Designing a nanobody against enamine/imine deaminase

The target is enamine/imine deaminase: MSSELKKLGGSKRFSAIAIHNDVVHLAGQVSQLVEGDITEQSKDVFAKVDSLLAEAGTTRENVFSVQIWLADMREYDEMNKVWDAWVADLNAAPTRVCVEARMAKPHYKIEVLVLAAL

The starting nanobody, numbered sequentially along its chain, is: EVQLVESGGGLVQPGGSLRLSCAASGRDLSNYVIAWFRQAPGQEREFVAGINLGTGSTLYADSVRGRFTNSRDNSKNTLYLQMNSLRAEDTAVYYCAAVVPYGDDDDYPEYDYTYWGQGTLVTVSS

All structures and binding effects here are computed, and only experiments could confirm them.

Where does Y32N/N52D/Y111K land relative to the starting design?

Prediction: Far below it. Binder Tyr32, in CDR1, rests against target Ser51 and hydrogen-bonds to Glu55, while binder Asn52 and Tyr111 only graze the surface. The mutant has no reliable pose. Losing the tyrosine's reach is a plausible cause, but no replacement is tested alone.

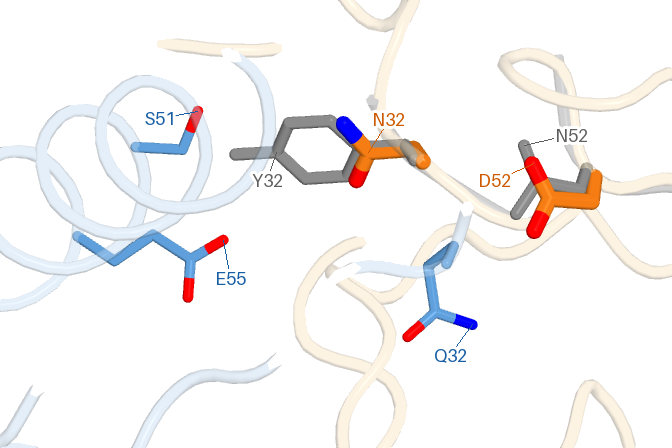
Y32N and N52D on the earlier pose, with old side chains gray, new ones orange, and target Gln32, Ser51 and Glu55 blue. Here and below, any dashes link polar atoms that lie close in one sampled model; the description keeps to bonds found in a majority of the models.

What does R27Y/N31T/Y115K mean for binding?

Prediction: Greatly reduced binding. Binder Asn31 hydrogen-bonds to Ser51 and the Ala47 backbone on a target helix. Further along, binder Tyr115 leans on target Glu55, with binder Arg27 nearby. All three replacements face this helix, but the mutant cannot be placed confidently enough to single one out.

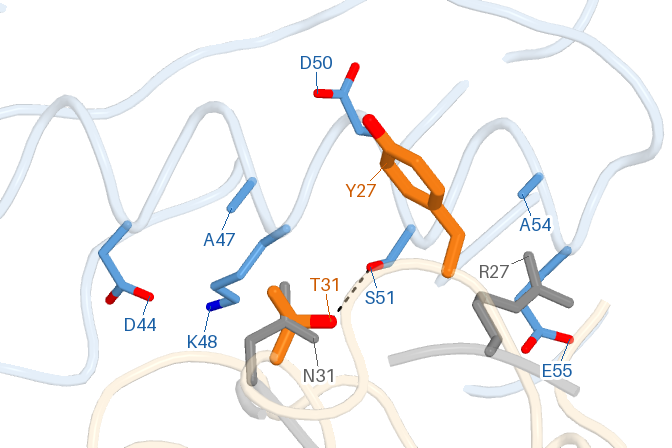
N31T and R27Y beside target Ala47, Lys48, Ser51 and Glu55.

Does Y32N/D104E/D112K gain or lose affinity?

Prediction: It loses a great deal. Besides replacing Tyr32, it alters two binder CDR3 residues: Asp104, which forms a salt bridge with target Lys105, and Asp112, which lies along target Gly9 and Gly10. No dependable pose emerges, perhaps because three anchors are disturbed at once.

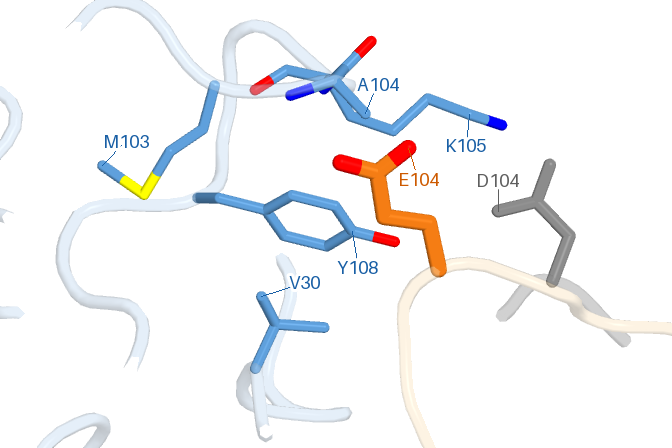
D104E on the earlier pose, near target Lys105 and Tyr108.

How does N31S/V100T/D112N change binding?

Prediction: It erodes binding severely. Binder Val100 sits against target Lys48 and Leu52, where threonine would bring a hydroxyl into a largely hydrocarbon contact. That may be costly, but the mutant's pose is unresolved, and binder positions 31 and 112 also touch the target.

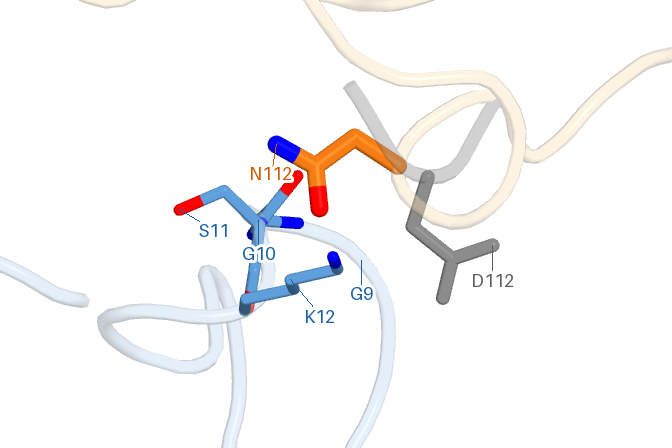
D112N on the earlier pose, beside target Gly9 through Lys12.

Is binding increased, decreased or unchanged by Y102L/Y111L/Y115F?

Prediction: Increased. In CDR3, Leu102 keeps the tyrosine's contact with target Phe14, adding one with Gly10 and a backbone hydrogen bond to Lys48. Binder Leu111 stays peripheral, and Phe115 meets target Glu55 without needing a hydroxyl. Binder Asp104 also gains contact with target Gln32, and binder Asp112 a bond to the target's Gly9 backbone. Smaller side chains may let the loop settle better. This mutant becomes the current lead.

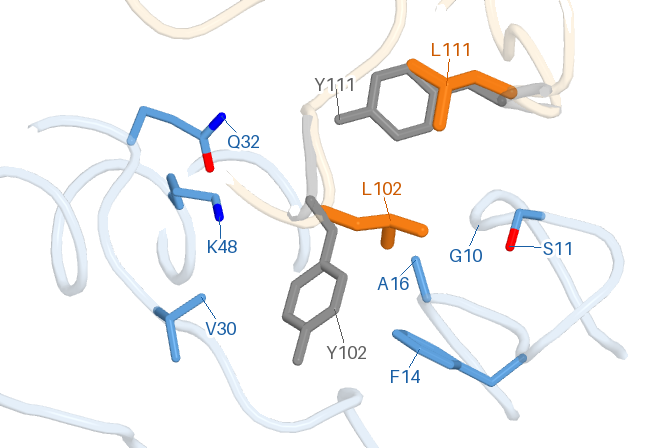
Y102L and Y111L near target Gly10, Phe14 and Lys48.

Where does R27A/Y32T/D105L land relative to the current lead?

Prediction: Far below it. In the lead, binder Arg27 touches target Ala54, binder Tyr32 bonds to target Glu55, and binder Asp105 pairs with target Lys105. The replacements shorten the first two side chains and remove the third's charge, which may explain why no convincing pose remains.

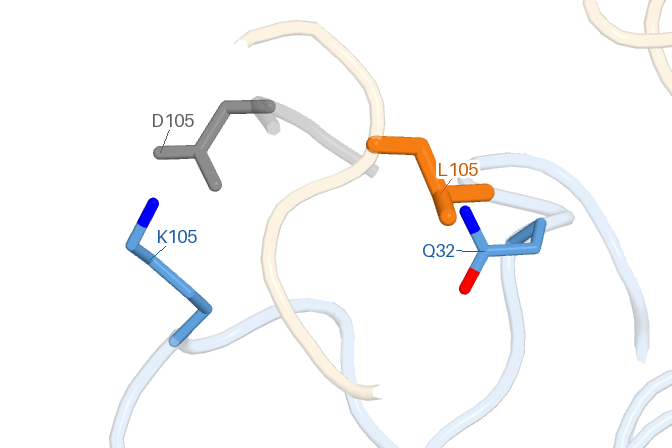
D105L on the earlier pose, near target Gln32 and Lys105.

What is the consequence of T55R/G103L/D105E for binding?

Prediction: Essentially unaltered binding. In CDR2, Arg55 loosens the contact threonine makes with target Gln32. Binder Leu103 trades glycine's backbone bond to that glutamine for packing against target Phe14, while binder Glu105 preserves the salt bridge. Gains and losses seem to cancel, and the current lead stays.

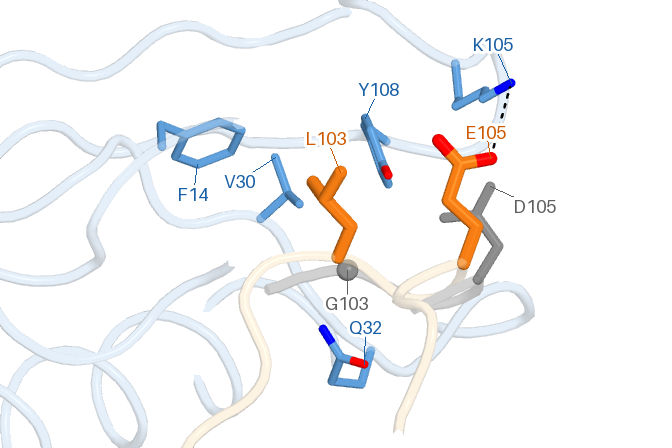
G103L and D105E with target Phe14, Gln32 and Lys105.

Does affinity rise or fall with L102Y/D104N/L111Y?

Prediction: It falls. In the current lead, Asp104 nestles against target Gln32, Val34 and His107 and hydrogen-bonds to His107 and Tyr108. Asparagine there merely brushes target Gln32. The restored binder Tyr102 keeps the backbone bond to target Lys48, and binder position 111 remains marginal, so the lost aspartate network is the likeliest cause.

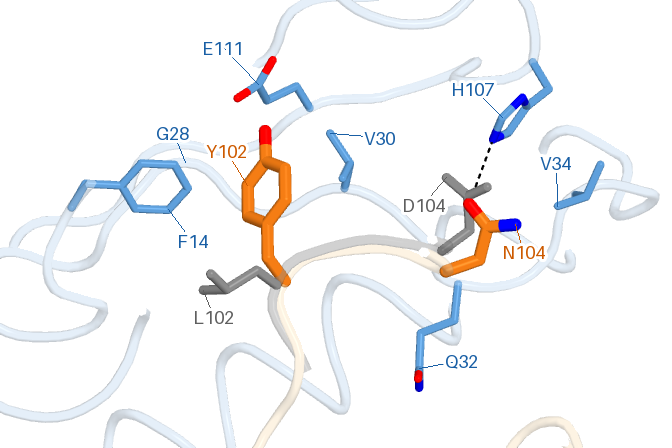
L102Y and D104N with target Phe14, Gln32, Val34 and His107.

What does N31V/D112N/F115L do to binding?

Prediction: It boosts binding. Binder Asn112 keeps the aspartate's bonds to target Gly9 and Gly10 and adds one to the Ser11 backbone, plausibly because an amide can donate hydrogen bonds as well as accept them. Binder Val31 gives up its predecessor's bonds to the helix, but lies against target Ala47 and Lys48 and bonds through its backbone to Gln32. Binder Leu115 largely withdraws from target Glu55, which gains a salt bridge with binder Arg27.

All three replacements join the current lead. D112N also appears in an earlier mutant that fares badly, so a group's outcome is no verdict on each member.

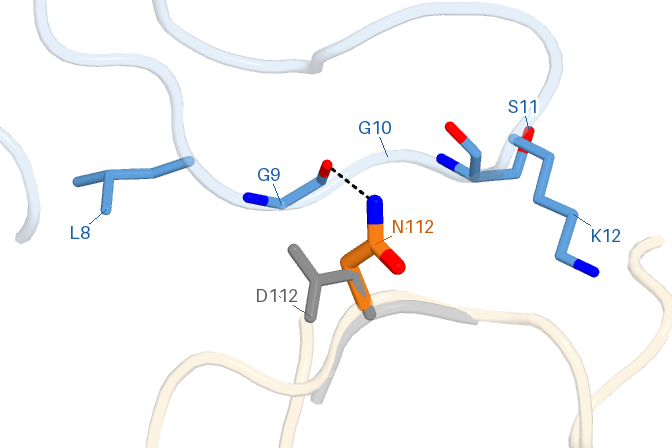
D112N along target Leu8 through Lys12.

Does D105E/L111Y/N112L leave binding increased, decreased or unchanged?

Prediction: Sharply decreased. Binder Leu112 touches target Ser11 but makes none of the asparagine's hydrogen bonds. Binder Glu105 loses the salt bridge this time, and binder Tyr111 picks up target Lys12. Since D105E is tolerated in an earlier mutant, the lost bonding at position 112 is a reasonable suspect.

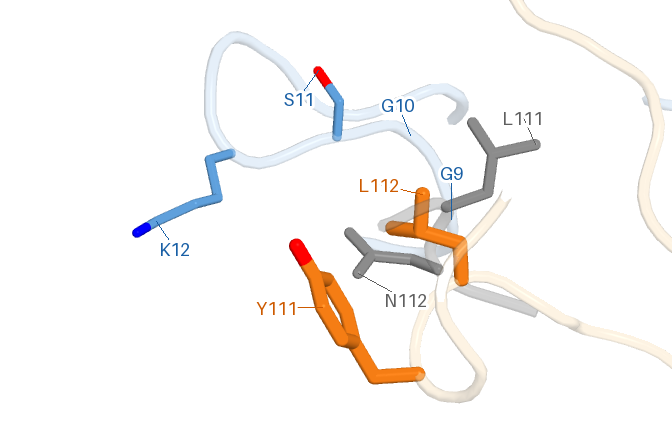
N112L and L111Y beside target Gly9 through Lys12.

Where does R27N/L102H/G103S stand against the current lead?

Prediction: Far below it. The binder loses the arginine that pairs with target Glu55, and a polar histidine replaces the leucine against target Gly10 and Phe14. Serine may also restrict the loop at binder Gly103. With no trustworthy pose, these explanations remain tentative.

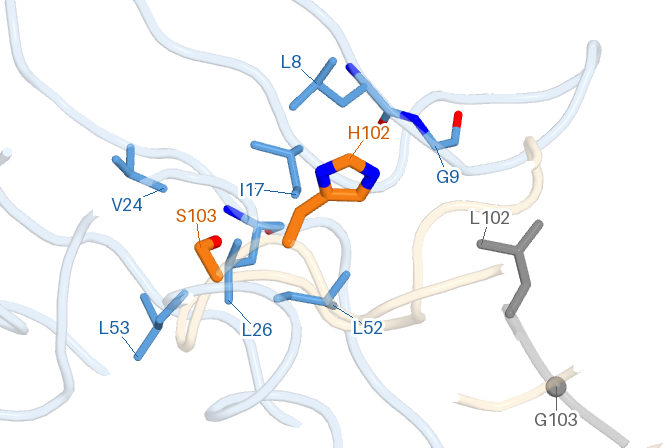
L102H and G103S on the earlier pose, with target Leu8, Gly9, Leu26 and Leu52.

What does G103H/D104Y/E110Q mean for binding?

Prediction: Greatly reduced binding. Binder Tyr104 keeps the aspartate's packing but loses its hydrogen bonds to target His107 and Tyr108. Binder His103 reaches target Phe14, while binder position 110 loses its already faint contact. The pose shifts, breaking the bonds made by binder Arg27 and Val31. The two added rings may be too bulky for the original fit.

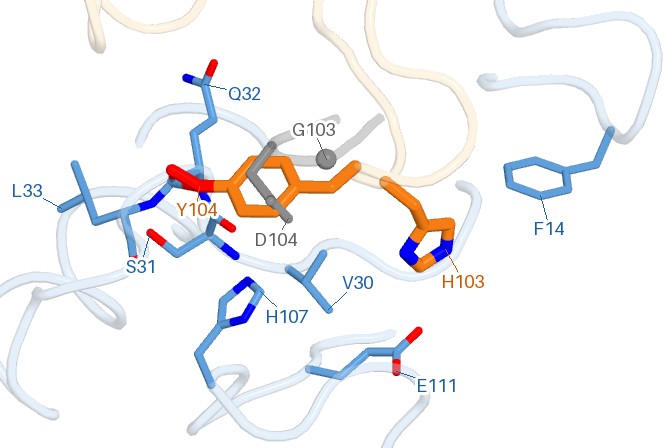
D104Y and G103H with target Phe14, Gln32 and His107.

Does L102G/G103S/L115I gain or lose affinity?

Prediction: It loses affinity. Binder Gly102 has no side chain to take over leucine's contacts with target Gly10 and Phe14. Binder Ser103 meets target Tyr108, and binder Ile115 stays marginal. Binder Asp104 gains salt bridges to target Arg13 and Lys105, but these apparently cannot offset the missing packing and the bonds lost at binder Arg27 and Val31.

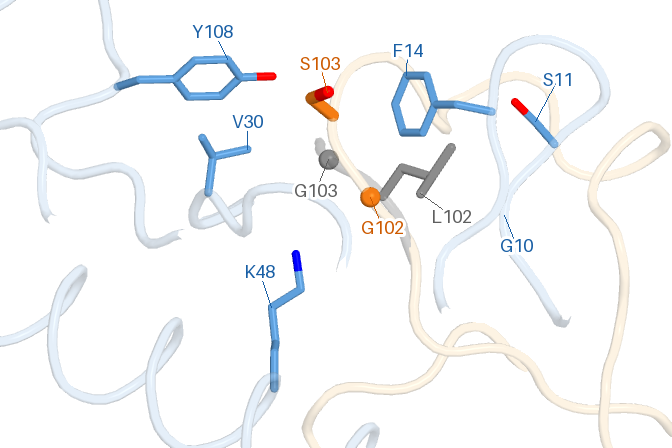
L102G and G103S near target Gly10, Phe14, Lys48 and Tyr108.

How does R27I/P101S/D105I change binding?

Prediction: It erodes binding. Uncharged isoleucines cannot sustain the salt bridges to target Glu55 and Lys105, and neither finds a steady alternative contact. Binder Ser101 keeps proline's backbone bond to target Lys48 and adds a hydrogen bond to Gln32, but binder Val31 and Leu102 lose theirs. The new bonding seems too little compensation.

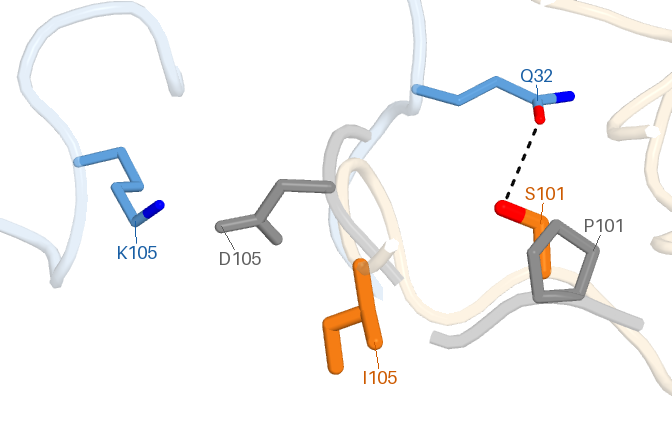
P101S and D105I with target Gln32 and Lys105.

Is binding increased, decreased or unchanged by D104Y/L111D/N112S?

Prediction: Strongly decreased. Binder Tyr104 leaves the aspartate's site for target Phe14, Ala104 and Glu111. Binder Ser112 only skims target Gly9 and Gly10, and binder Asp111 holds no lasting contact. Two hydrogen-bond networks disappear together, which probably outweighs the contacts gained.

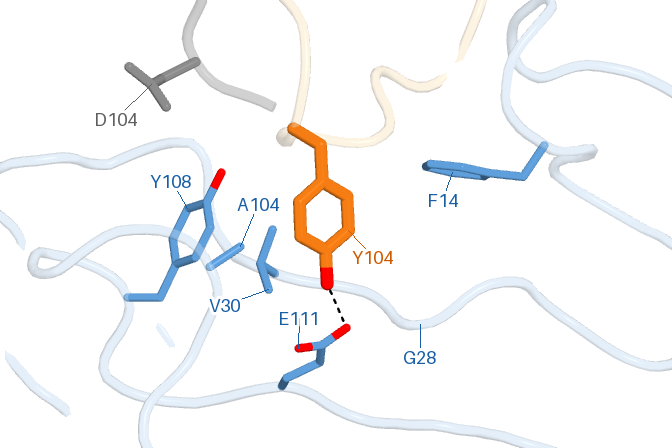
D104Y with the old binder laid onto the new pose, near target Phe14, Ala104 and Glu111.

Where does Y32L/T55P/L102A land relative to the current lead?

Prediction: Far below it. Leucine cannot reproduce binder Tyr32's hydrogen bond to target Glu55, proline may distort CDR2 beside target Gln32, and alanine offers target Phe14 less surface. The mutant has no reliable pose, so the share of each is unknown.

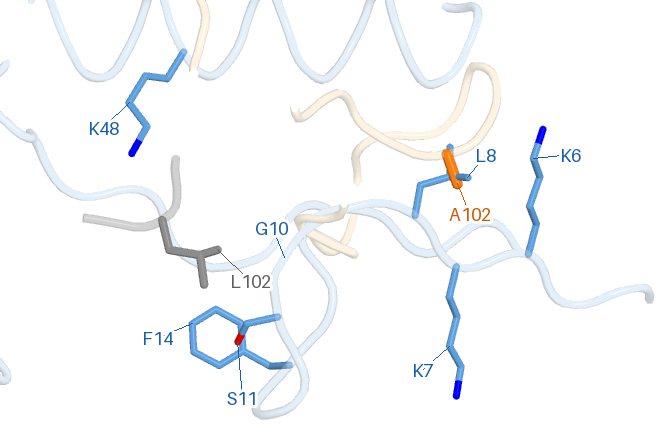
L102A on the earlier pose, near target Gly10, Phe14 and Lys48.

The best design overall carries N31V/Y102L/Y111L/D112N/Y115L and is predicted to bind far better than the start, with moderate confidence in its modelled interface.

Its sequence is: EVQLVESGGGLVQPGGSLRLSCAASGRDLSVYVIAWFRQAPGQEREFVAGINLGTGSTLYADSVRGRFTNSRDNSKNTLYLQMNSLRAEDTAVYYCAAVVPLGDDDDYPELNYTLWGQGTLVTVSS

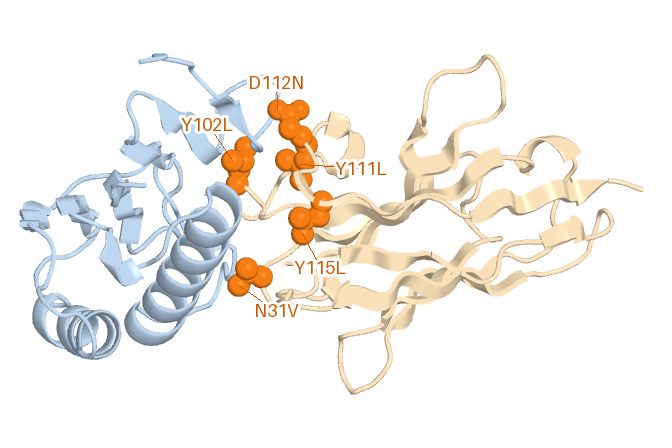
The final complex, with the target pale blue, the binder pale orange and the side chains that differ from the start as orange spheres.

What, then, does this target want from a binder? Along its helix, the predictions favor compact nonpolar side chains, binder Val31 and Val100, against target Ala47, Lys48 and Leu52. Target Glu55 takes polar partners: a salt bridge from binder Arg27 and hydrogen bonds from binder Tyr32 and Thr114.

Among the target's loops, they favor leucine at binder position 102 against target Phe14, and asparagine at binder position 112 to bond with the target backbone from Gly9 to Ser11. Binder Asp104 supplies a short hydrogen-bonding side chain for target His107 and Tyr108, and binder Asp105 a negative charge for target Lys105. Binder Asn52 and Thr55 meet target Gln32, while leucine suffices at the peripheral binder positions 111 and 115.

Because the replacements always come in groups, these preferences are inferences. Within that limit, the predictions argue against replacing binder Tyr32 or Asp104, shrinking position 102 to glycine or alanine, putting leucine, serine or lysine at 112, or stripping the charges from 27 and 105.